Substitutions in a nanobody against a LysR-family protein

The target is a LysR-family regulatory helix-turn-helix protein from Oxalobacteraceae.

Target sequence: MDTKWVEDFICLADTRSFSRSASARHSSQSAFSRRIQSLETWLGTELVDRSSMPPTLTPAGRHFHGIAINLVKQLNQFRNGLGNE

Starting nanobody, numbered sequentially along the chain: QVQLVESGGGLVQTGGSLRLSCAASGRISDDYSMGWFRQAPGKEREFVSSIFLMLGWTFYANSVKGRFTISRDNAKNTVYLQMNSLKAEDTAVYYCAARDITIPLDDGGEEDYYWGQGTQVTVSS

Structure prediction before any mutation:
């Protein structure tokens, strides 16, 4: 598991667009989609329902979204604390 | 309990530039996304651009990519939309919006936003 997959998912959850998320992550749409699929494979569950337009989160995706935000937030807080202390 | 105030709208010729500002009051933290939507007469409100305050990530609608730039002033709880190479189809009321990103969007999406009152942008040929 790569922590960048978590950041990719946060981006997708907010934009509900693979195209906009890939652009923001400086990636092709196919590479971005593969990283989302890799995260889903590692977690053992689908996070995104691709049958919808725009894509929506599955129930597991909604749950994981909160976990993902807290993970990134705690890492940022630690990094910033090193700079401020 | 977030209040948003837009400024910087006006009349401009095709090819010109404008800079919109949105100042947030109340409790805005890095947990928020701030951005811009627009609504032309007879059309639905559409997404223009946003920025995640925690990570600095920026997002753009395809119709404005390369022409518009969103930025923030960390010290002032203010975001800016620099609009270059303006076209007639950019004519709309531009609304500042803010959302707590720790709450995922649902099907009712716009209910999760705080909205400004809007500023008119008119692009004449």
């Amino acid at each position: 598991m790569d922590t960048k997959w978590v950041e990719d998912f946060i981006c997708l959850a907010d934009t509900r667009s693979f195209s906009r998320s890939a652009s923001a992550r400086h990636s092709s749409q196919s590479a971005f989609s593969r990283r989302i699929q890799s995260l889903e494979t590692w977690l053992g569950t689908e996070l995104v329902d691709r049958s919808s337009m725009p894509p929506t989160l599955t129930p597991a995706g909604r749950h994981f979204h909160g976990i993902a935000i807290n993970l990134v937030k705690q890492l940022n807080q630690f990094r910033n604390g090193l700079g401020n202390e | 309990q977030v209040q948003l105030v837009e400024s910087g709208g006006g009349l401009v010729q095709t090819g010109g530039s404008l800079r919109l500002s949105c100042a947030a009051s109340g409790r805005i933290s890095d947990d928020y996304s701030m951005g811009w939507f627009r609504q032309a007469p007879g059309k639905e409100r559409e997404f223009v651009s946003s920025i995640f305050l925690m990570l600095g990530w920026t997002f753009y609608a395809n119709s404005v990519k390369g022409r518009f730039t969103i930025s923030r002033d960390n010290a002032k709880n203010t975001v800016y939309l620099q609009m270059n190479s303006l076209k007639a189809e950019d004519t709309a009321v531009y609304y500042c919006a803010a959302r707590d990103i720790t709450i995922p969007l649902d099907d009712g999406g716009e209910e999760d936003y705080y909205w400004g009152q809007g500023t008119q942008v008119t692009v004449s040929s």

Every structure and binding effect described here is a computed prediction, not a measurement.

The first design makes the substitution D112→Y in the binder's CDR3, where the aspartate has no lasting contact with the target. It outperforms the starting sequence in silico and becomes the baseline. The tyrosine has no lasting contact either. Elsewhere, binder L55 picks up target E7 and binder I101 loses target I69, but these shifts do not clearly explain the gain.

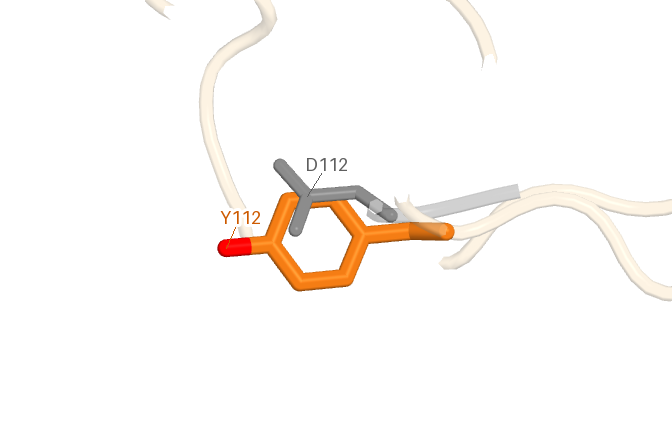
D112→Y, with the old side chain in gray and the new one in orange; target residues, blue in the close-ups, are too distant to appear here. Only one of the repeated predictions is pictured each time, with dashes for its possible hydrogen bonds; some don't hold up in repeat predictions, and the text doesn't count them.

In CDR2, M54→K replaces a methionine that rests against target I69, V72 and K73. The substitution is computed to be strongly unfavorable, and M54 stays. No reliable bound structure emerges. A likely reason is that lysine brings a positive charge onto a hydrophobic patch, right beside the target's own lysine.

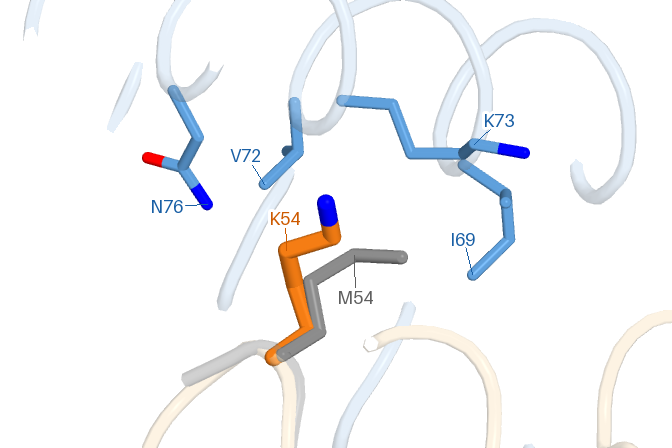
M54→K laid onto the earlier design's pose, with target I69, V72, K73 and N76.

The next design combines W57→V, P104→L and L105→Y. In the baseline, W57 lies across target E7, I10, C11 and R25, P104 meets target L57 and H65, and L105 touches target R16. The combination is computed to be favorable, and all three substitutions carry forward. V57 sits against target A24, L104 adds target R62 to the proline's partners, and Y105 only grazes R16. Binder I101 also regains target I69. The longer reach of leucine at 104 may help, though no single substitution can take the credit.

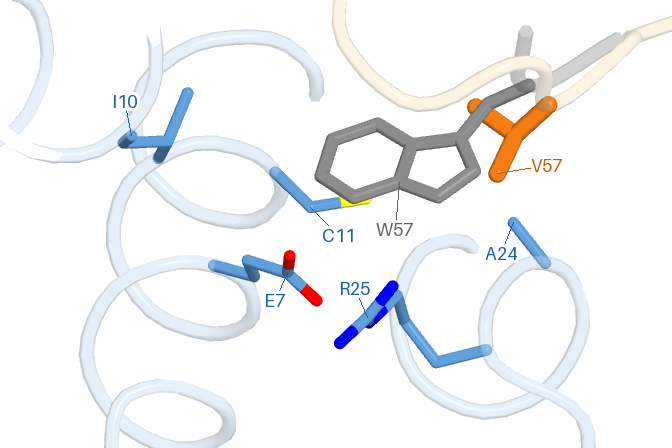
W57→V, with target E7, I10, C11, A24 and R25.

D31→K in CDR1 and D106→L in CDR3 replace aspartates that form salt bridges with target K73 and R62, respectively. This design underperforms in silico by a wide margin and is set aside. K31 now leans on target I69, while L106 touches R62 but cannot pair with its charge. The lost charge pairing probably matters, and K31 may also be repelled by K73.

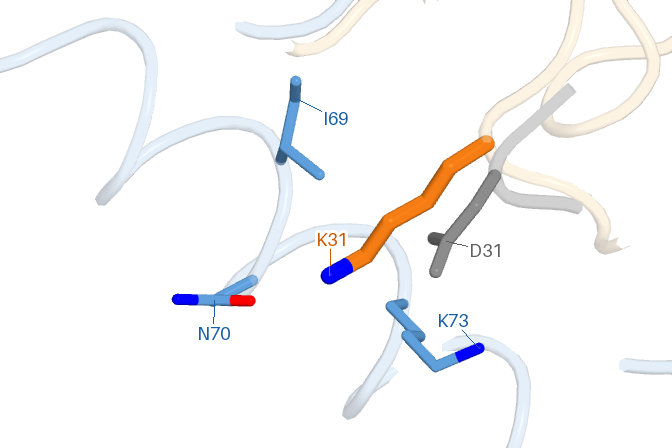
D31→K, with target I69, N70 and K73.

Another design brings together L55→I, R99→I and D106→G. Binder L55 touches target E7, while R99 and D106 form salt bridges with target D14 and R62. The result is computed to be highly unfavorable, leaving the baseline unchanged. The binder can no longer be placed on the target with confidence. Removing both charged side chains is a plausible cause, although the altered branching at 55 could contribute.

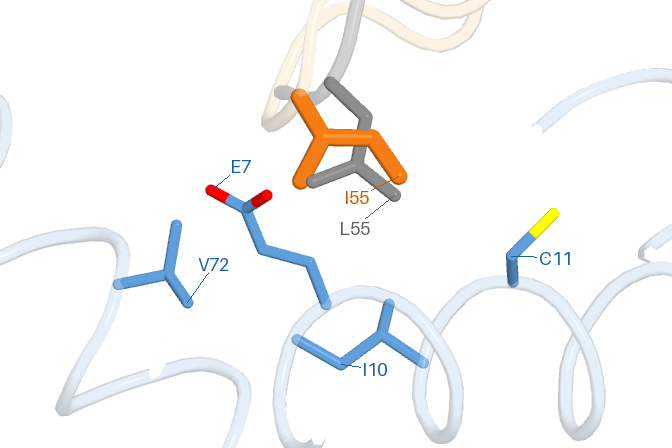
L55→I, with target E7, I10, C11 and V72.

D31→G changes only the binder aspartate that pairs with target K73. It underperforms in silico, so D31 remains. Glycine makes just a faint contact with K73, which suggests that the salt bridge is useful in its own right. Extra flexibility in the loop could add to the cost.

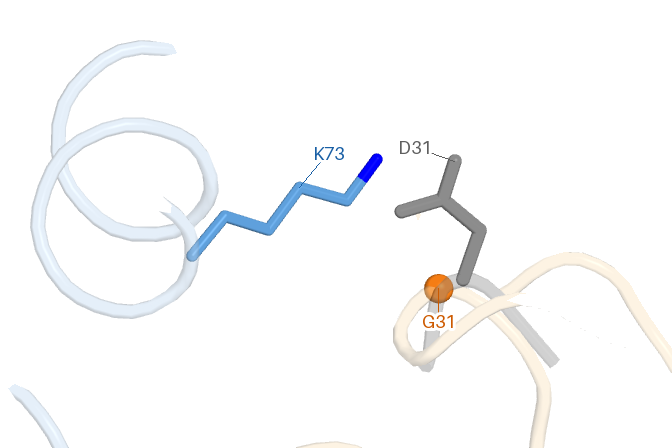
D31→G, with target K73.

F52→G acts on a CDR2 phenylalanine whose ring lies against target I10 and D14. The substitution is computed to be unfavorable and is not kept. G52 has no consistent contact, and binder V57 loses target A24, although binder L55 gains I10. The ring probably fills space against this target helix that glycine leaves empty.

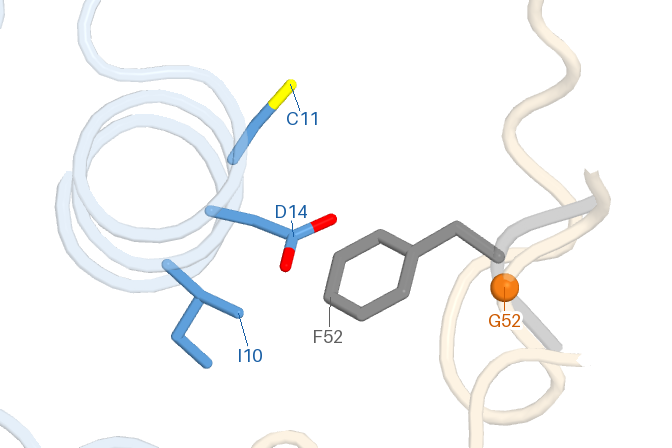
F52→G, with target I10, C11 and D14.

With M54→L, the residue being replaced touches target I69 and V72 and has a backbone hydrogen bond to target N76. This design outperforms the baseline in silico and takes its place. L54 nestles among target I10, I69, V72 and K73, and neighboring binder L55 also reaches I10. Leucine is hydrophobic like methionine but less flexible, and its forked tip seems to fit this helical surface better.

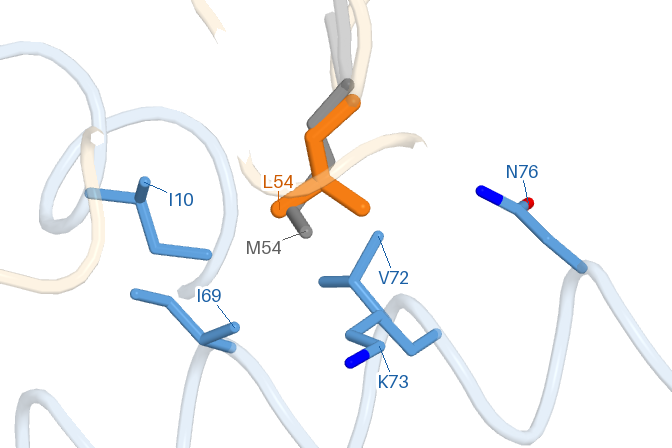
M54→L, with target I10, I69, V72, K73 and N76.

Further along CDR2, F59→M exchanges a ring that covers target T15 and A24. In silico the design underperforms, and F59 is retained. Methionine touches the same residues, so the contacts alone do not explain the difference. A flat, rigid ring may cover these small side chains more effectively than a flexible chain does.

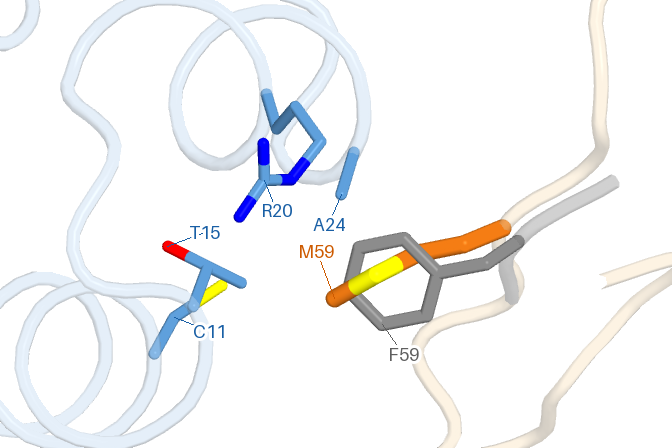
F59→M, with target C11, T15, R20 and A24.

L54→A shortens the binder leucine that contacts target I10, I69, V72 and K73. It is computed to be very unfavorable, and leucine stays. The prediction yields no dependable binding arrangement. Alanine is nonpolar too, but its methyl group is presumably too small to fill the patch.

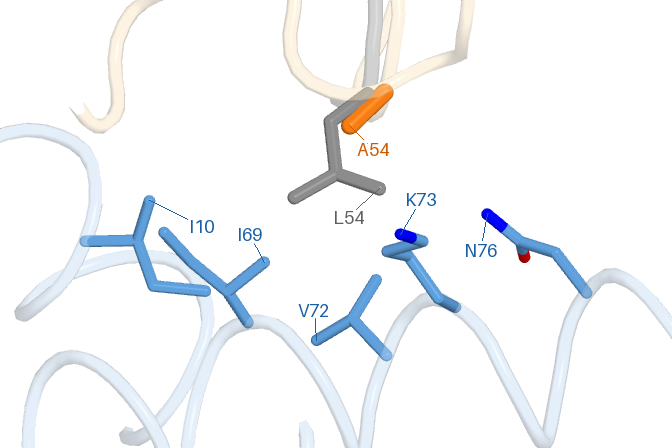
L54→A laid onto the earlier design's pose, with target I10, I69, V72, K73 and N76.

F52→R puts arginine in place of the ring beside target I10 and D14. This design underperforms in silico and is dropped. R52 lies against D14 and forms a salt bridge with it, but does not touch I10. Since D14 already pairs with binder R99, another positive charge may add too little to repay the loss of the ring. A new salt bridge does not guarantee better predicted binding.

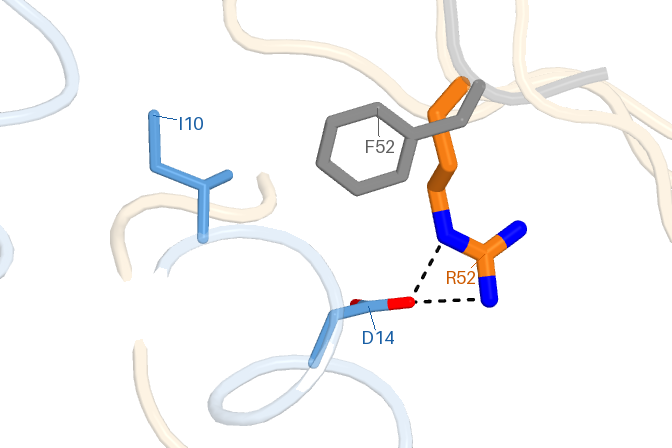
F52→R, with target I10 and D14.

L54→R, L55→I and R99→N come as a set. In the baseline, L54 meets target I10, I69, V72 and K73, L55 meets target E7, I10 and C11, and R99 pairs with target D14. The set underperforms heavily in silico, and none of it is kept. There is no trustworthy complex to inspect. Arginine at 54 may pose the same charge problem as lysine, and asparagine at 99 cannot form a salt bridge, but the effects cannot be separated.

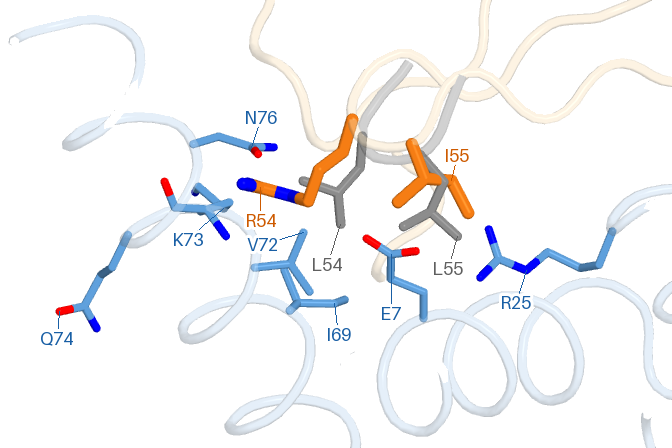
L54→R and L55→I laid onto the earlier design's pose, with target residues including E7, I69, V72 and K73.

V57→A trims the binder valine that sits against target A24. The change is computed to be unfavorable, so the baseline keeps V57. Alanine hardly reaches A24. This position does not appear to need the bulk of the original tryptophan, but it probably needs enough side chain to span the gap.

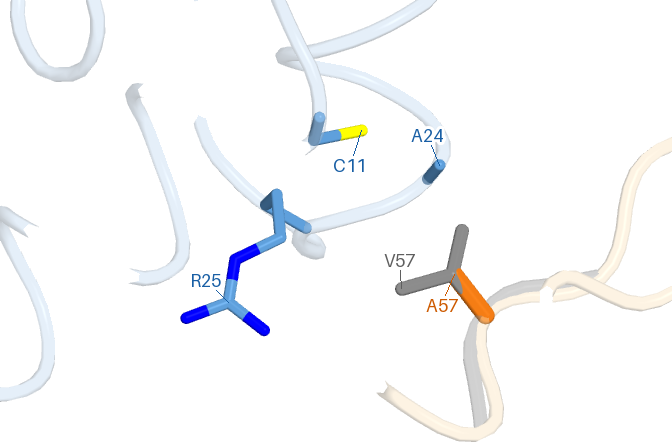
V57→A, with target C11, A24 and R25.

In CDR3, I101→F replaces an isoleucine that lightly brushes target D14, H65 and I69. The design is computed to be strongly unfavorable and is not carried forward. F101 presses against D14 and I69, but other contacts disappear: binder L54 with target I10, binder Y105 with target R16, and the salt bridge from binder D107 to target R62. The larger ring may disturb how the loops sit on the target.

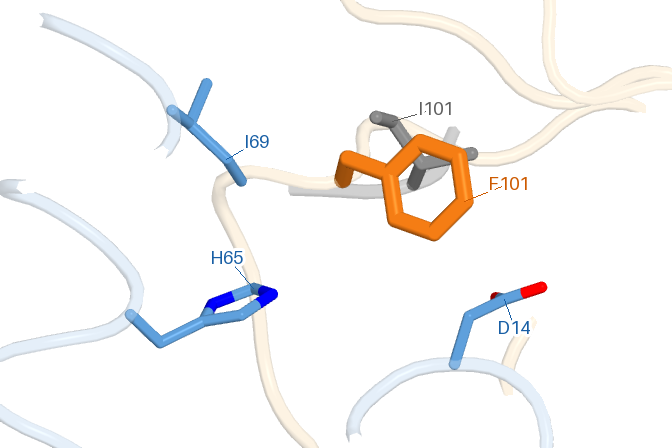
I101→F, with target D14, H65 and I69.

F52→H is paired with E111→G. Binder F52 touches target I10 and D14, while E111 in CDR3 has no persistent target contact. Together they outperform the baseline in silico, and both are adopted. H52 keeps D14 but not I10, G111 still has no stable partner, and binder Y105 trades its packing against target R16 for a backbone hydrogen bond. Histidine may suit acidic D14 by offering a ring that is also polar, though the gain could equally come from glycine loosening CDR3. The L54 contact with I10 and the D107 bridge to R62 vanish here too, so those losses alone are unlikely to explain the I101→F result.

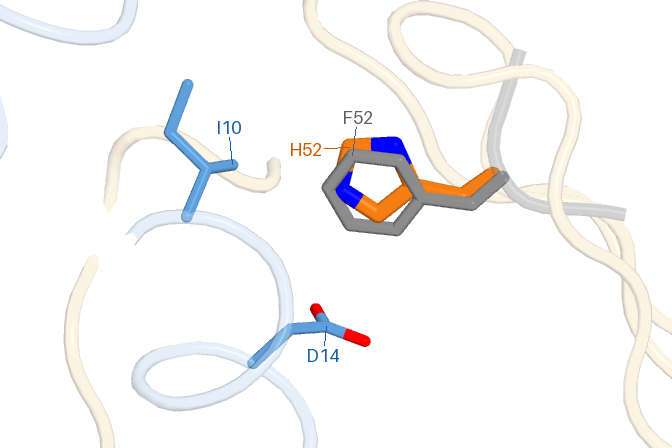
F52→H, with target I10 and D14.

L54→V alters the binder leucine that now rests on target I69, V72 and K73. It underperforms sharply in silico, and L54 is retained. Valine keeps V72 and K73 and makes a backbone hydrogen bond to target N76, but both it and binder T102 lose I69. Being shorter and branched closer to the backbone, valine probably cannot stretch across the whole patch.

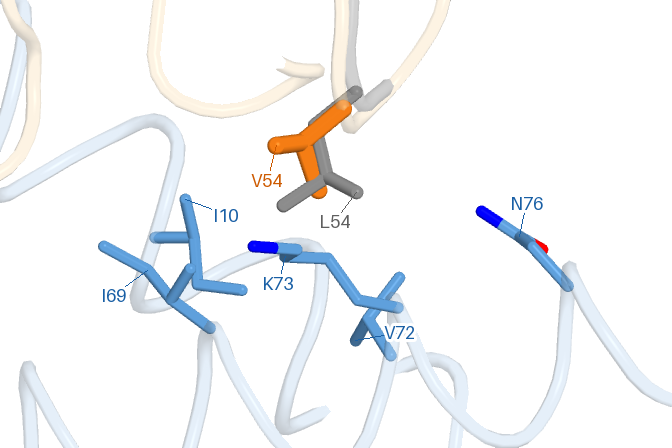
L54→V, with target I10, I69, V72, K73 and N76.

The best design overall carries F52→H, M54→L, W57→V, P104→L, L105→Y, E111→G and D112→Y. It far outperforms the starting nanobody in silico, and its interface is predicted with confidence.

Final sequence: QVQLVESGGGLVQTGGSLRLSCAASGRISDDYSMGWFRQAPGKEREFVSSIHLLLGVTFYANSVKGRFTISRDNAKNTVYLQMNSLKAEDTAVYYCAARDITILYDDGGEGYYYWGQGTQVTVSS

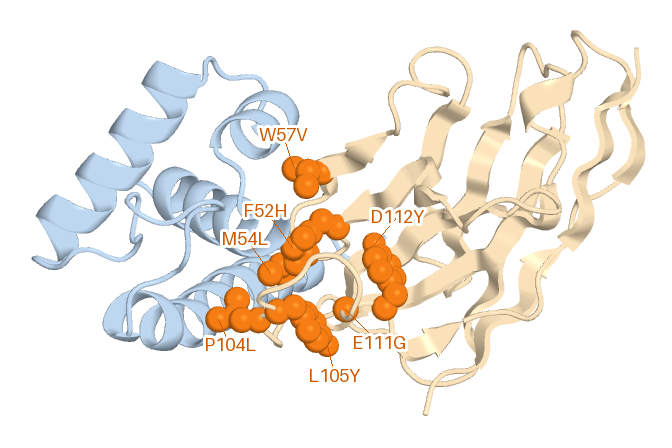
The whole final complex, with the target in pale blue, the binder in pale orange and the side chains that differ from the start as orange spheres.

Against this target, the predictions favor a largely hydrophobic CDR2 supported by complementary charges. Binder position 54 shows the clearest preference: a nonpolar side chain long enough to cover target I69, V72 and K73, with leucine the best of those tried. Nearby, L55 covers target E7, I10 and C11, valine at 57 reaches target A24, and phenylalanine at 59 lies over target T15 and A24. Position 52 appears to want a ring, either histidine or phenylalanine, next to target D14.

Around this core, the predictions favor keeping binder D31 opposite target K73 and probably binder R99 opposite target D14, although R99 is never changed alone. In CDR3, I101 and T102 meet target I69, L104 meets target L57, R62 and H65, and Y105 has a backbone hydrogen bond to target R16. The support for L104 and Y105 comes only from a combined design.

The changes to avoid, by these predictions, are a positive charge or a short side chain at binder position 54, glycine or arginine at 52, alanine at 57, methionine at 59, phenylalanine at 101, and removal of the acidic side chain at 31.